Engineer: The target is a MaoC-like domain-containing protein from Chloroflexota.

Target sequence: MTIIKEIGDKLPELHKQVTQEQIERYAHASGDFNPIHLDPEFAKLSSFGRIVAHGMLILSFLSEMLTTSFGQSWLENGRLKVRFRSPVHPDDVVTAFGSVTKVTDTDKGHHVACVIGCRNQNGEVVISGEASLYPNSE

Starting nanobody, numbered sequentially along the chain: QVQLVESGGGLVQPGRSLRLSCAASGYDVSRYAMAWYRQAPGKQRELVASIFRTGLAAYADSVKGRFTISRDNGKNTVYLQMNSLKPEDTAVYYCNVIGRDYWGQGTQVTVSS

In silico complex, binder last:
Amino acid sequence: MTIIKEIGDKLPELHKQVTQEQIERYAHASGDFNPIHLDPEFAKLSSFGRIVAHGMLILSFLSEMLTTSFGQSWLENGRLKVRFRSPVHPDDVVTAFGSVTKVTDTDKGHHVACVIGCRNQNGEVVISGEASLYPNSE
Amino acid sequence: QVQLVESGGGLVQPGRSLRLSCAASGYDVSRYAMAWYRQAPGKQRELVASIFRTGLAAYADSVKGRFTISRDNGKNTVYLQMNSLKPEDTAVYYCNVIGRDYWGQGTQVTVSS
Repeated sequence: MTIIKEIGDKLPELHKQVTQEQIERYAHASGDFNPIHLDPEFAKLSSFGRIVAHGMLILSFLSEMLTTSFGQSWLENGRLKVRFRSPVHPDDVVTAFGSVTKVTDTDKGHHVACVIGCRNQNGEVVISGEASLYPNSE
Repeated sequence: QVQLVESGGGLVQPGRSLRLSCAASGYDVSRYAMAWYRQAPGKQRELVASIFRTGLAAYADSVKGRFTISRDNGKNTVYLQMNSLKPEDTAVYYCNVIGRDYWGQGTQVTVSS
């Protein structure tokens, strides 16, 4: 197994369509039943004007992309810092993306830092942030 | 004002079935998410089943395959079909507008030989 990430390398993108049923499955799994995610009449009266997906559901797409990119070491020692920029609505297509910005030799081995984010089908940034880890030495 | 009235509870032998009903007034059961919870003596209230606006139904692991949640929008009523009942299903069952503080008074289900 090759653990090679150089500055400028792009992580494989992840494309997800967000559906109301997926939002409902997440609500059940997480216990987050806030009506902003589930009740269109409540959401219509909110500042968003429409149902919004749970921020943590969308963040899970970044986690999936990072796990696909770095495998077990992401799960073991990954760090993630993000900001939520724009809402995601039912039927939006969300793309997770990222690229390596820094590789540093440390006492613990090679440290890799990435810029990462999610954008919707209109090119709007919905999540921006940074990820870092010590990939496998293999 | 939202009112939820549960009915259909009773004493039954293990392996039997019951159907619970939750009649709603002042609230449209198709609008949001509706749930059945249960509470055994000395235990915390636990989520048993939910039905969402899209029609998606979800269940606690302990009842999956035995219980079915459904609703009849024309009667503004939510149902819980409980098959293959076990003594551990003994509890007061409550319906609820999920994520909201709208509860019924509950209906007792007792499963005993």

Analyst: All structures and binding changes here are computed predictions, not measurements.

Engineer: If the binder carried F52V/L56E, would its binding get stronger?

Analyst: No, it is predicted to weaken greatly. In the starting binder's CDR2, F52 rests against target E24, H28, F33 and L38, and L56 against E24 and R25. The variant has no reliable placement. Valine may leave a gap, and glutamate may repel target E24, but their effects can't be separated.

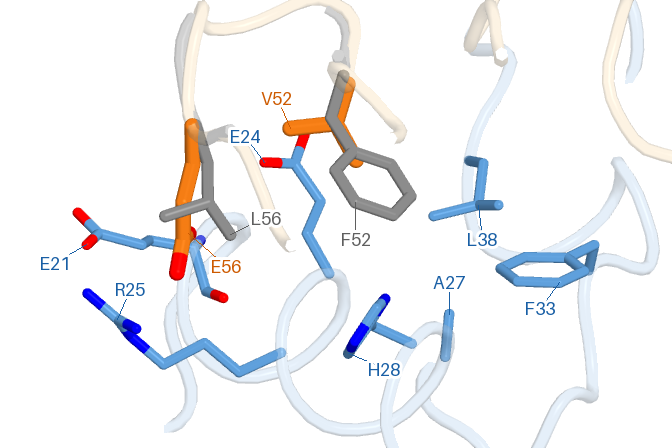
F52V/L56E overlaid on the earlier pose near target E24, R25, H28 and F33, with old side chains gray, new ones orange and target residues blue. Only one of the repeated predictions is pictured each time, with dashes for its possible hydrogen bonds; the description keeps to bonds found in a majority of the models.

Engineer: Would Y32R/A58G bind better or worse than the incumbent, our best design so far?

Analyst: Far worse, by prediction. Binder Y32, in CDR1, hydrogen-bonds to the backbone of target F33 and touches P35, L38 and D39, while A58 in CDR2 meets target H28. The new complex is too uncertain to read. Arginine may fit the partly nonpolar patch poorly, and glycine removes the methyl group beside H28.

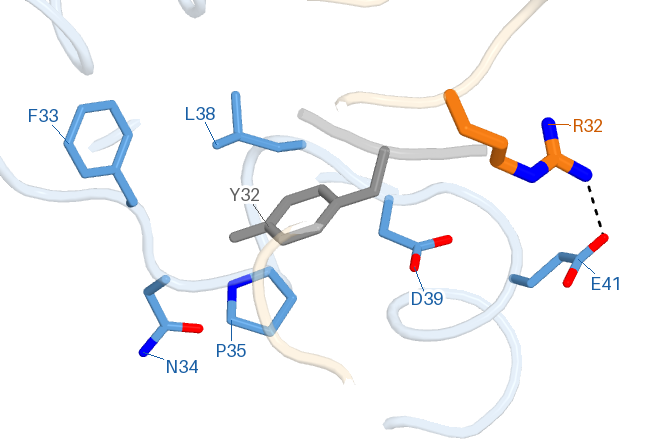
Y32R beside target F33, P35, L38 and D39.

Engineer: Is Y32H/L56N likely to strengthen binding?

Analyst: No, a large loss is expected, with no dependable binding position. Histidine may be too short to repeat tyrosine's hydrogen bond to target F33. Asparagine offers less nonpolar surface than leucine to the carbon stems of target E24 and R25. Either could be responsible.

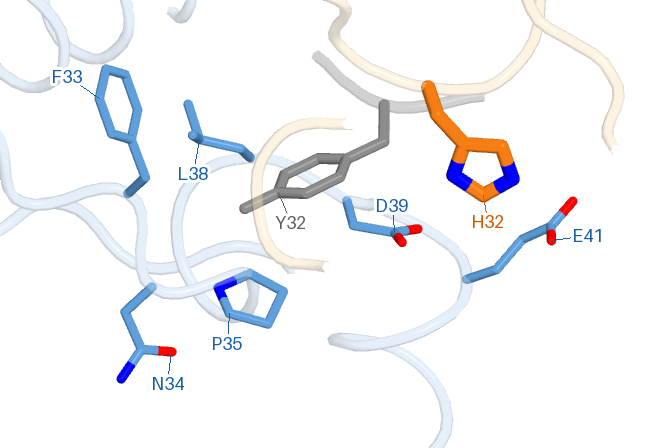
Y32H near target F33, P35, L38 and D39.

Engineer: With R31K/F52V, would binding get stronger?

Analyst: No, it is modelled as much weaker, and the docking is uncertain. Binder R31, in CDR1, forms a salt bridge with target D39, and lysine keeps the charge needed for one. That makes the loss of the F52 ring a suspect again, though neither mutation appears alone.

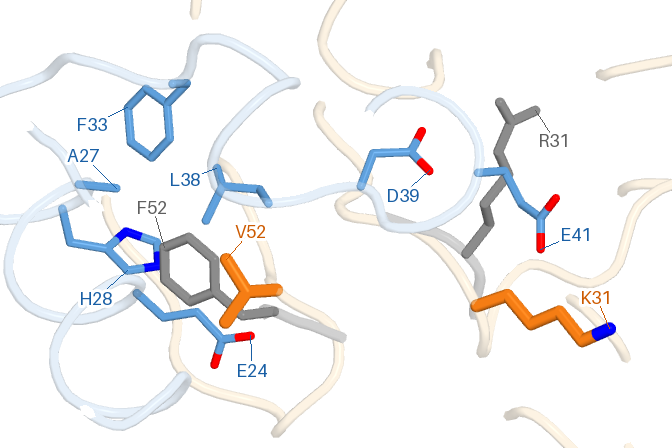
R31K/F52V with target E24, H28, F33, L38 and D39.

Engineer: Would F52H/T54N bind better or worse?

Analyst: The prediction is far worse, with no trustworthy arrangement. Binder T54, in CDR2, touches target Q20 and hydrogen-bonds to E24 through both backbone and side chain. Asparagine could upset that geometry, while histidine puts a smaller, more polar ring where F52 meets target F33 and L38.

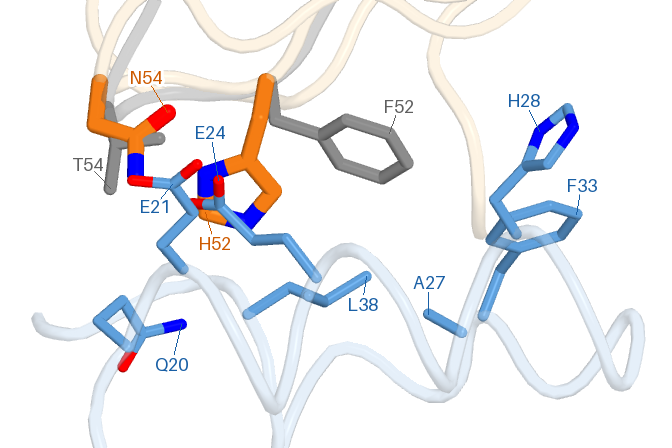
F52H/T54N overlaid on the earlier pose, near target Q20, E24, F33 and L38.

Engineer: Is Y32F/F52T likely to help?

Analyst: No, predicted binding drops sharply and the binder finds no clear seat. Phenylalanine lacks the hydroxyl that presumably links Y32 to target F33, and threonine covers much less surface than F52. The starting design remains the incumbent.

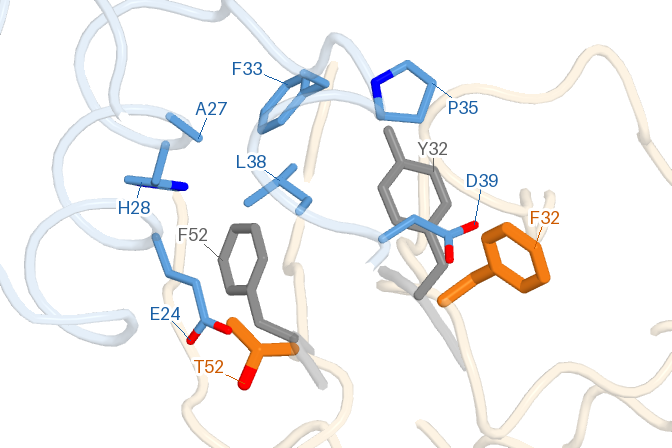
Y32F/F52T overlaid on the earlier pose, beside target H28, F33, P35 and L38.

Engineer: If the binder carried A57I/R100Y, would it bind more strongly?

Analyst: Yes, it is predicted to. In CDR3, R100 makes a salt bridge with target D39. Tyrosine instead hydrogen-bonds to D39 and lies against both it and P35, so it plausibly adds ring contact while keeping a polar link. Binder position 57, in CDR2, has no lasting target contact either way, but an indirect contribution remains possible. Both mutations enter the incumbent.

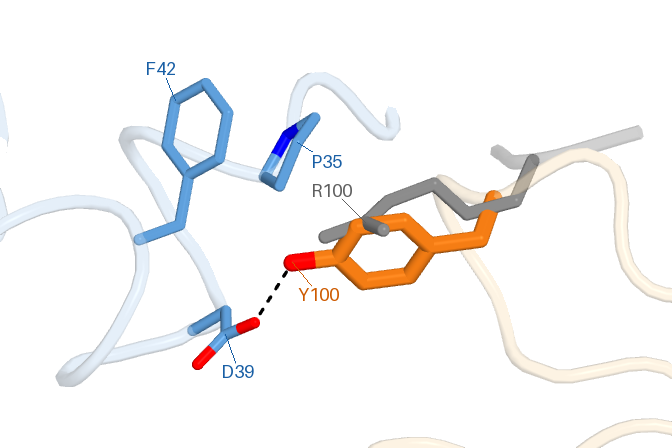
R100Y beside target P35, D39 and F42.

Engineer: Would F52Y bind better or worse than that incumbent?

Analyst: Neither; the prediction is about the same. Here binder F52 touches target E24, H28 and F33. Tyrosine keeps E24 and trades the others for L38, while binder T54 gains contact with target E21. A similarly large ring seems tolerated, with no evident benefit from the hydroxyl. F52 stays.

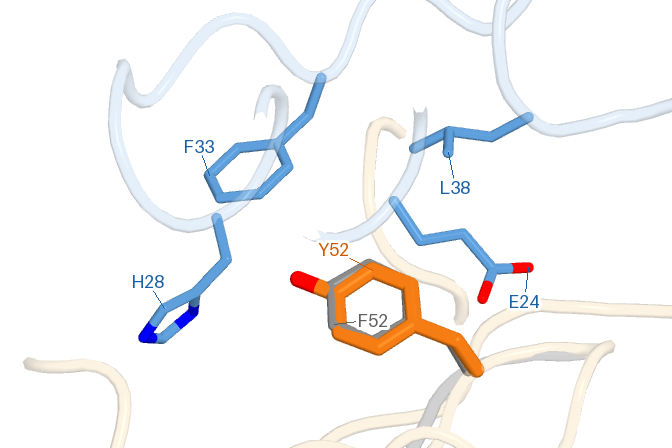
F52Y among target E24, H28, F33 and L38.

Engineer: Is R53T/Y100R likely to strengthen binding?

Analyst: No, it probably weakens it greatly, according to the prediction. In CDR2, position 53 gives up contact with target P40 and gains hydrogen bonds to E24. R100 recovers its salt bridge with target D39 but leaves P35. Elsewhere, binder F52 loses target H28, while binder Y32 and L47 gain target E41 and F33, respectively. The new polar bonds apparently don't compensate, perhaps because contact with the prolines matters more.

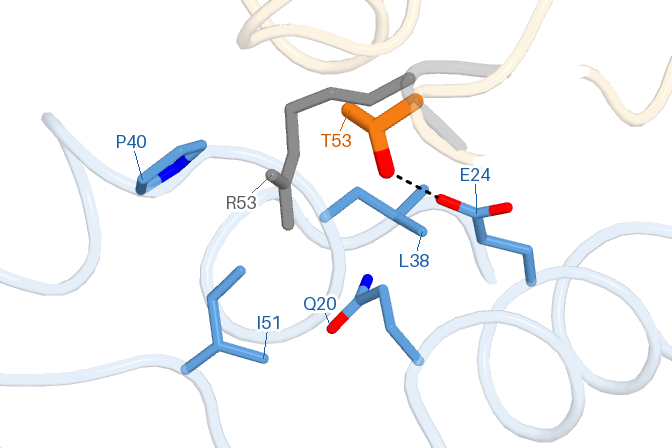
R53T near target Q20, E24, L38 and P40.

Engineer: Would A58L/Y100M make binding stronger?

Analyst: No, it is expected to weaken. Binder L58 touches target H28 as alanine does, but F52 loses that contact. M100 makes no persistent contact, giving up both target P35 and D39. A flexible side chain without a hydroxyl seems a poor substitute there, although leucine may share the blame.

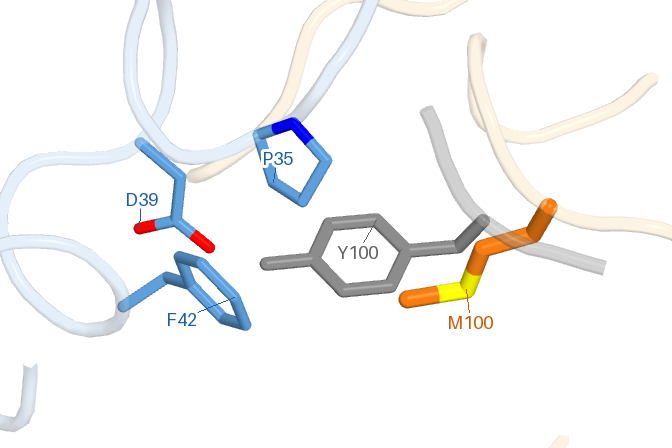
Y100M near target P35, D39 and F42.

Engineer: Would Y100P bind better or worse?

Analyst: Far worse in the prediction, with no reliable placement. This single mutation isolates position 100. Proline cannot supply tyrosine's hydrogen bond to target D39, probably falls short of P35, and may distort CDR3.

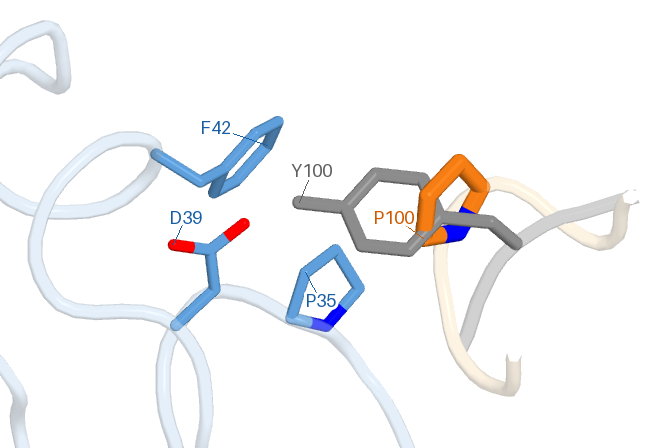
Y100P facing target P35, D39 and F42.

Engineer: Is F52L/Y100H likely to improve binding?

Analyst: No, the computed loss is large and the complex is poorly defined. Leucine is nonpolar but lacks the flat face F52 offers target H28 and F33. Histidine has a ring, but may not span target P35 and D39 as Y100 does. Neither mutation can be singled out.

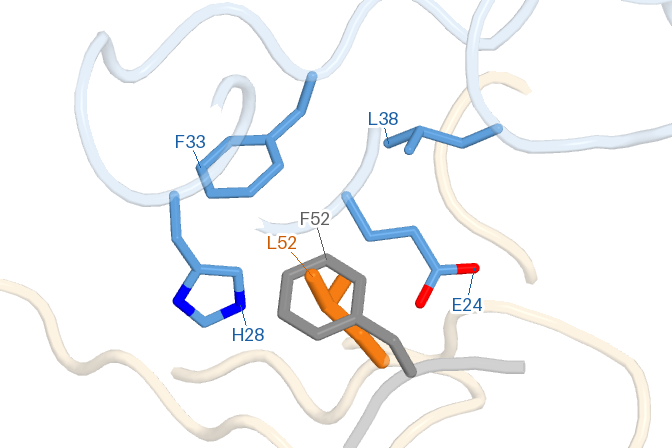
F52L with target E24, H28, F33 and L38.

Engineer: With Y100T, would binding get stronger?

Analyst: No, it is predicted to be much weaker, again without a credible docking. Threonine keeps a hydroxyl but holds it close to the backbone. I infer that position 100 needs the reach to meet target D39, which both tyrosine and arginine have.

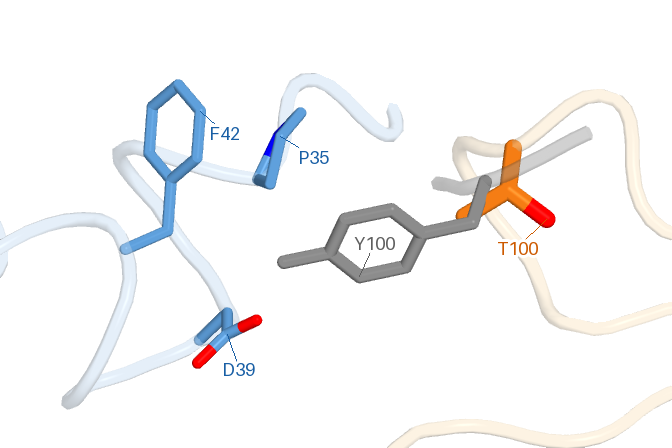
Y100T near target P35, D39 and F42.

Engineer: Would R53L bind better or worse than the incumbent?

Analyst: Better, by prediction. Leucine keeps arginine's contact with target P40, and binder framework residue L47 gains contact with target H28 and F33. A compact hydrocarbon side chain may suit the proline ring better than a long charged one, and may let the binder settle differently. R53L is carried forward.

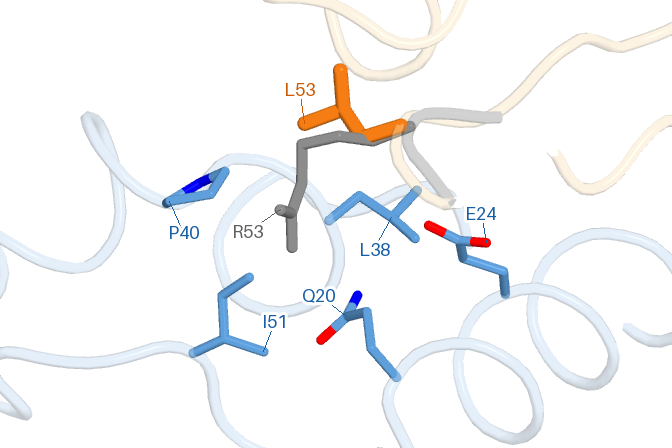
R53L near target Q20, E24, L38 and P40.

Engineer: Is D28P/A58Y likely to strengthen binding?

Analyst: Yes, the prediction favors it. Binder Y58 touches target H28, presumably with more surface than alanine, and the backbone of binder L53 gains a hydrogen bond to target E24. Binder L47 loses target H28 and F33, and L56 loses target E21. Binder position 28, in CDR1, has no regular target contact before or after, though proline might stiffen the loop. Credit can't be divided, and both mutations join the incumbent.

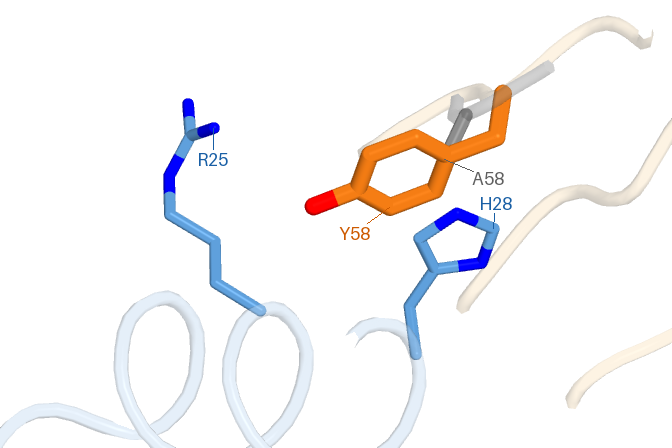
A58Y beside target R25 and H28.

Engineer: If the binder carried T54V/Y58R, would it bind more strongly?

Analyst: No, predicted binding falls steeply, and its position becomes uncertain. Valine matches threonine's shape but lacks the hydroxyl that bonds to target E24. Arginine removes the ring beside target H28 and may bring positive charge near R25. Either could hurt, and the incumbent stands.

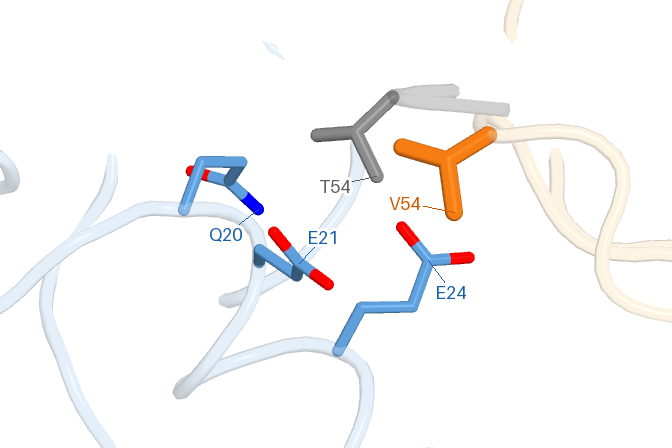
T54V near target Q20, E21 and E24.

Engineer: Which design is best overall?

Analyst: The one carrying D28P/R53L/A57I/A58Y/R100Y. It is predicted to bind far better than the start, with a confidently modelled interface.

Its sequence: QVQLVESGGGLVQPGRSLRLSCAASGYPVSRYAMAWYRQAPGKQRELVASIFLTGLIYYADSVKGRFTISRDNGKNTVYLQMNSLKPEDTAVYYCNVIGYDYWGQGTQVTVSS

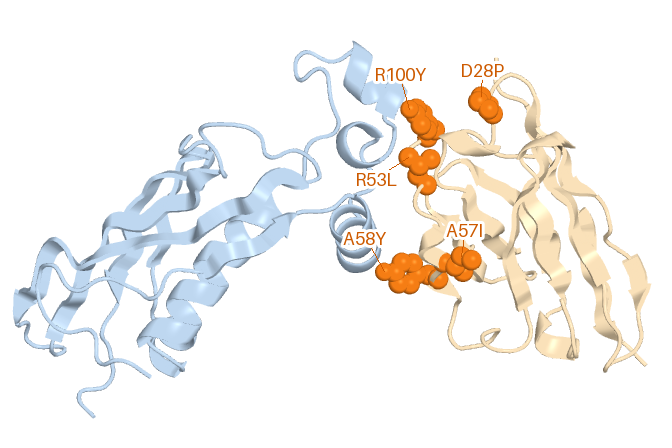
The whole final complex, with the target pale blue, the binder pale orange and side chains that differ from the start as orange spheres.

Engineer: What does this target want from a binder?

Analyst: The predictions favor rings and nonpolar side chains, held by well-placed hydrogen bonds. Binder position 100 has the clearest preference: tyrosine, touching target P35 and bonding to D39. Position 52 favors phenylalanine or tyrosine, with F52 meeting target E24, H28, F33 and L38. Position 53 favors leucine over arginine against target P40.

The remaining support is less direct. Binder T54 hydrogen-bonds to target E24, L56 lies along E24 and R25, and Y58 meets H28. In the final design, binder Y32 touches target D39 and R31 touches E41. Binder I98 touches target F33 but is never varied.

The predictions argue against proline or threonine at binder position 100. Smaller residues at 52, and replacements of Y32, T54 or L56, also accompany large predicted losses, though always alongside another mutation. Despite the target's acidic residues, both the R53L and R100Y steps give up a positive charge, so the predictions appear to favor close fit over charge pairing alone.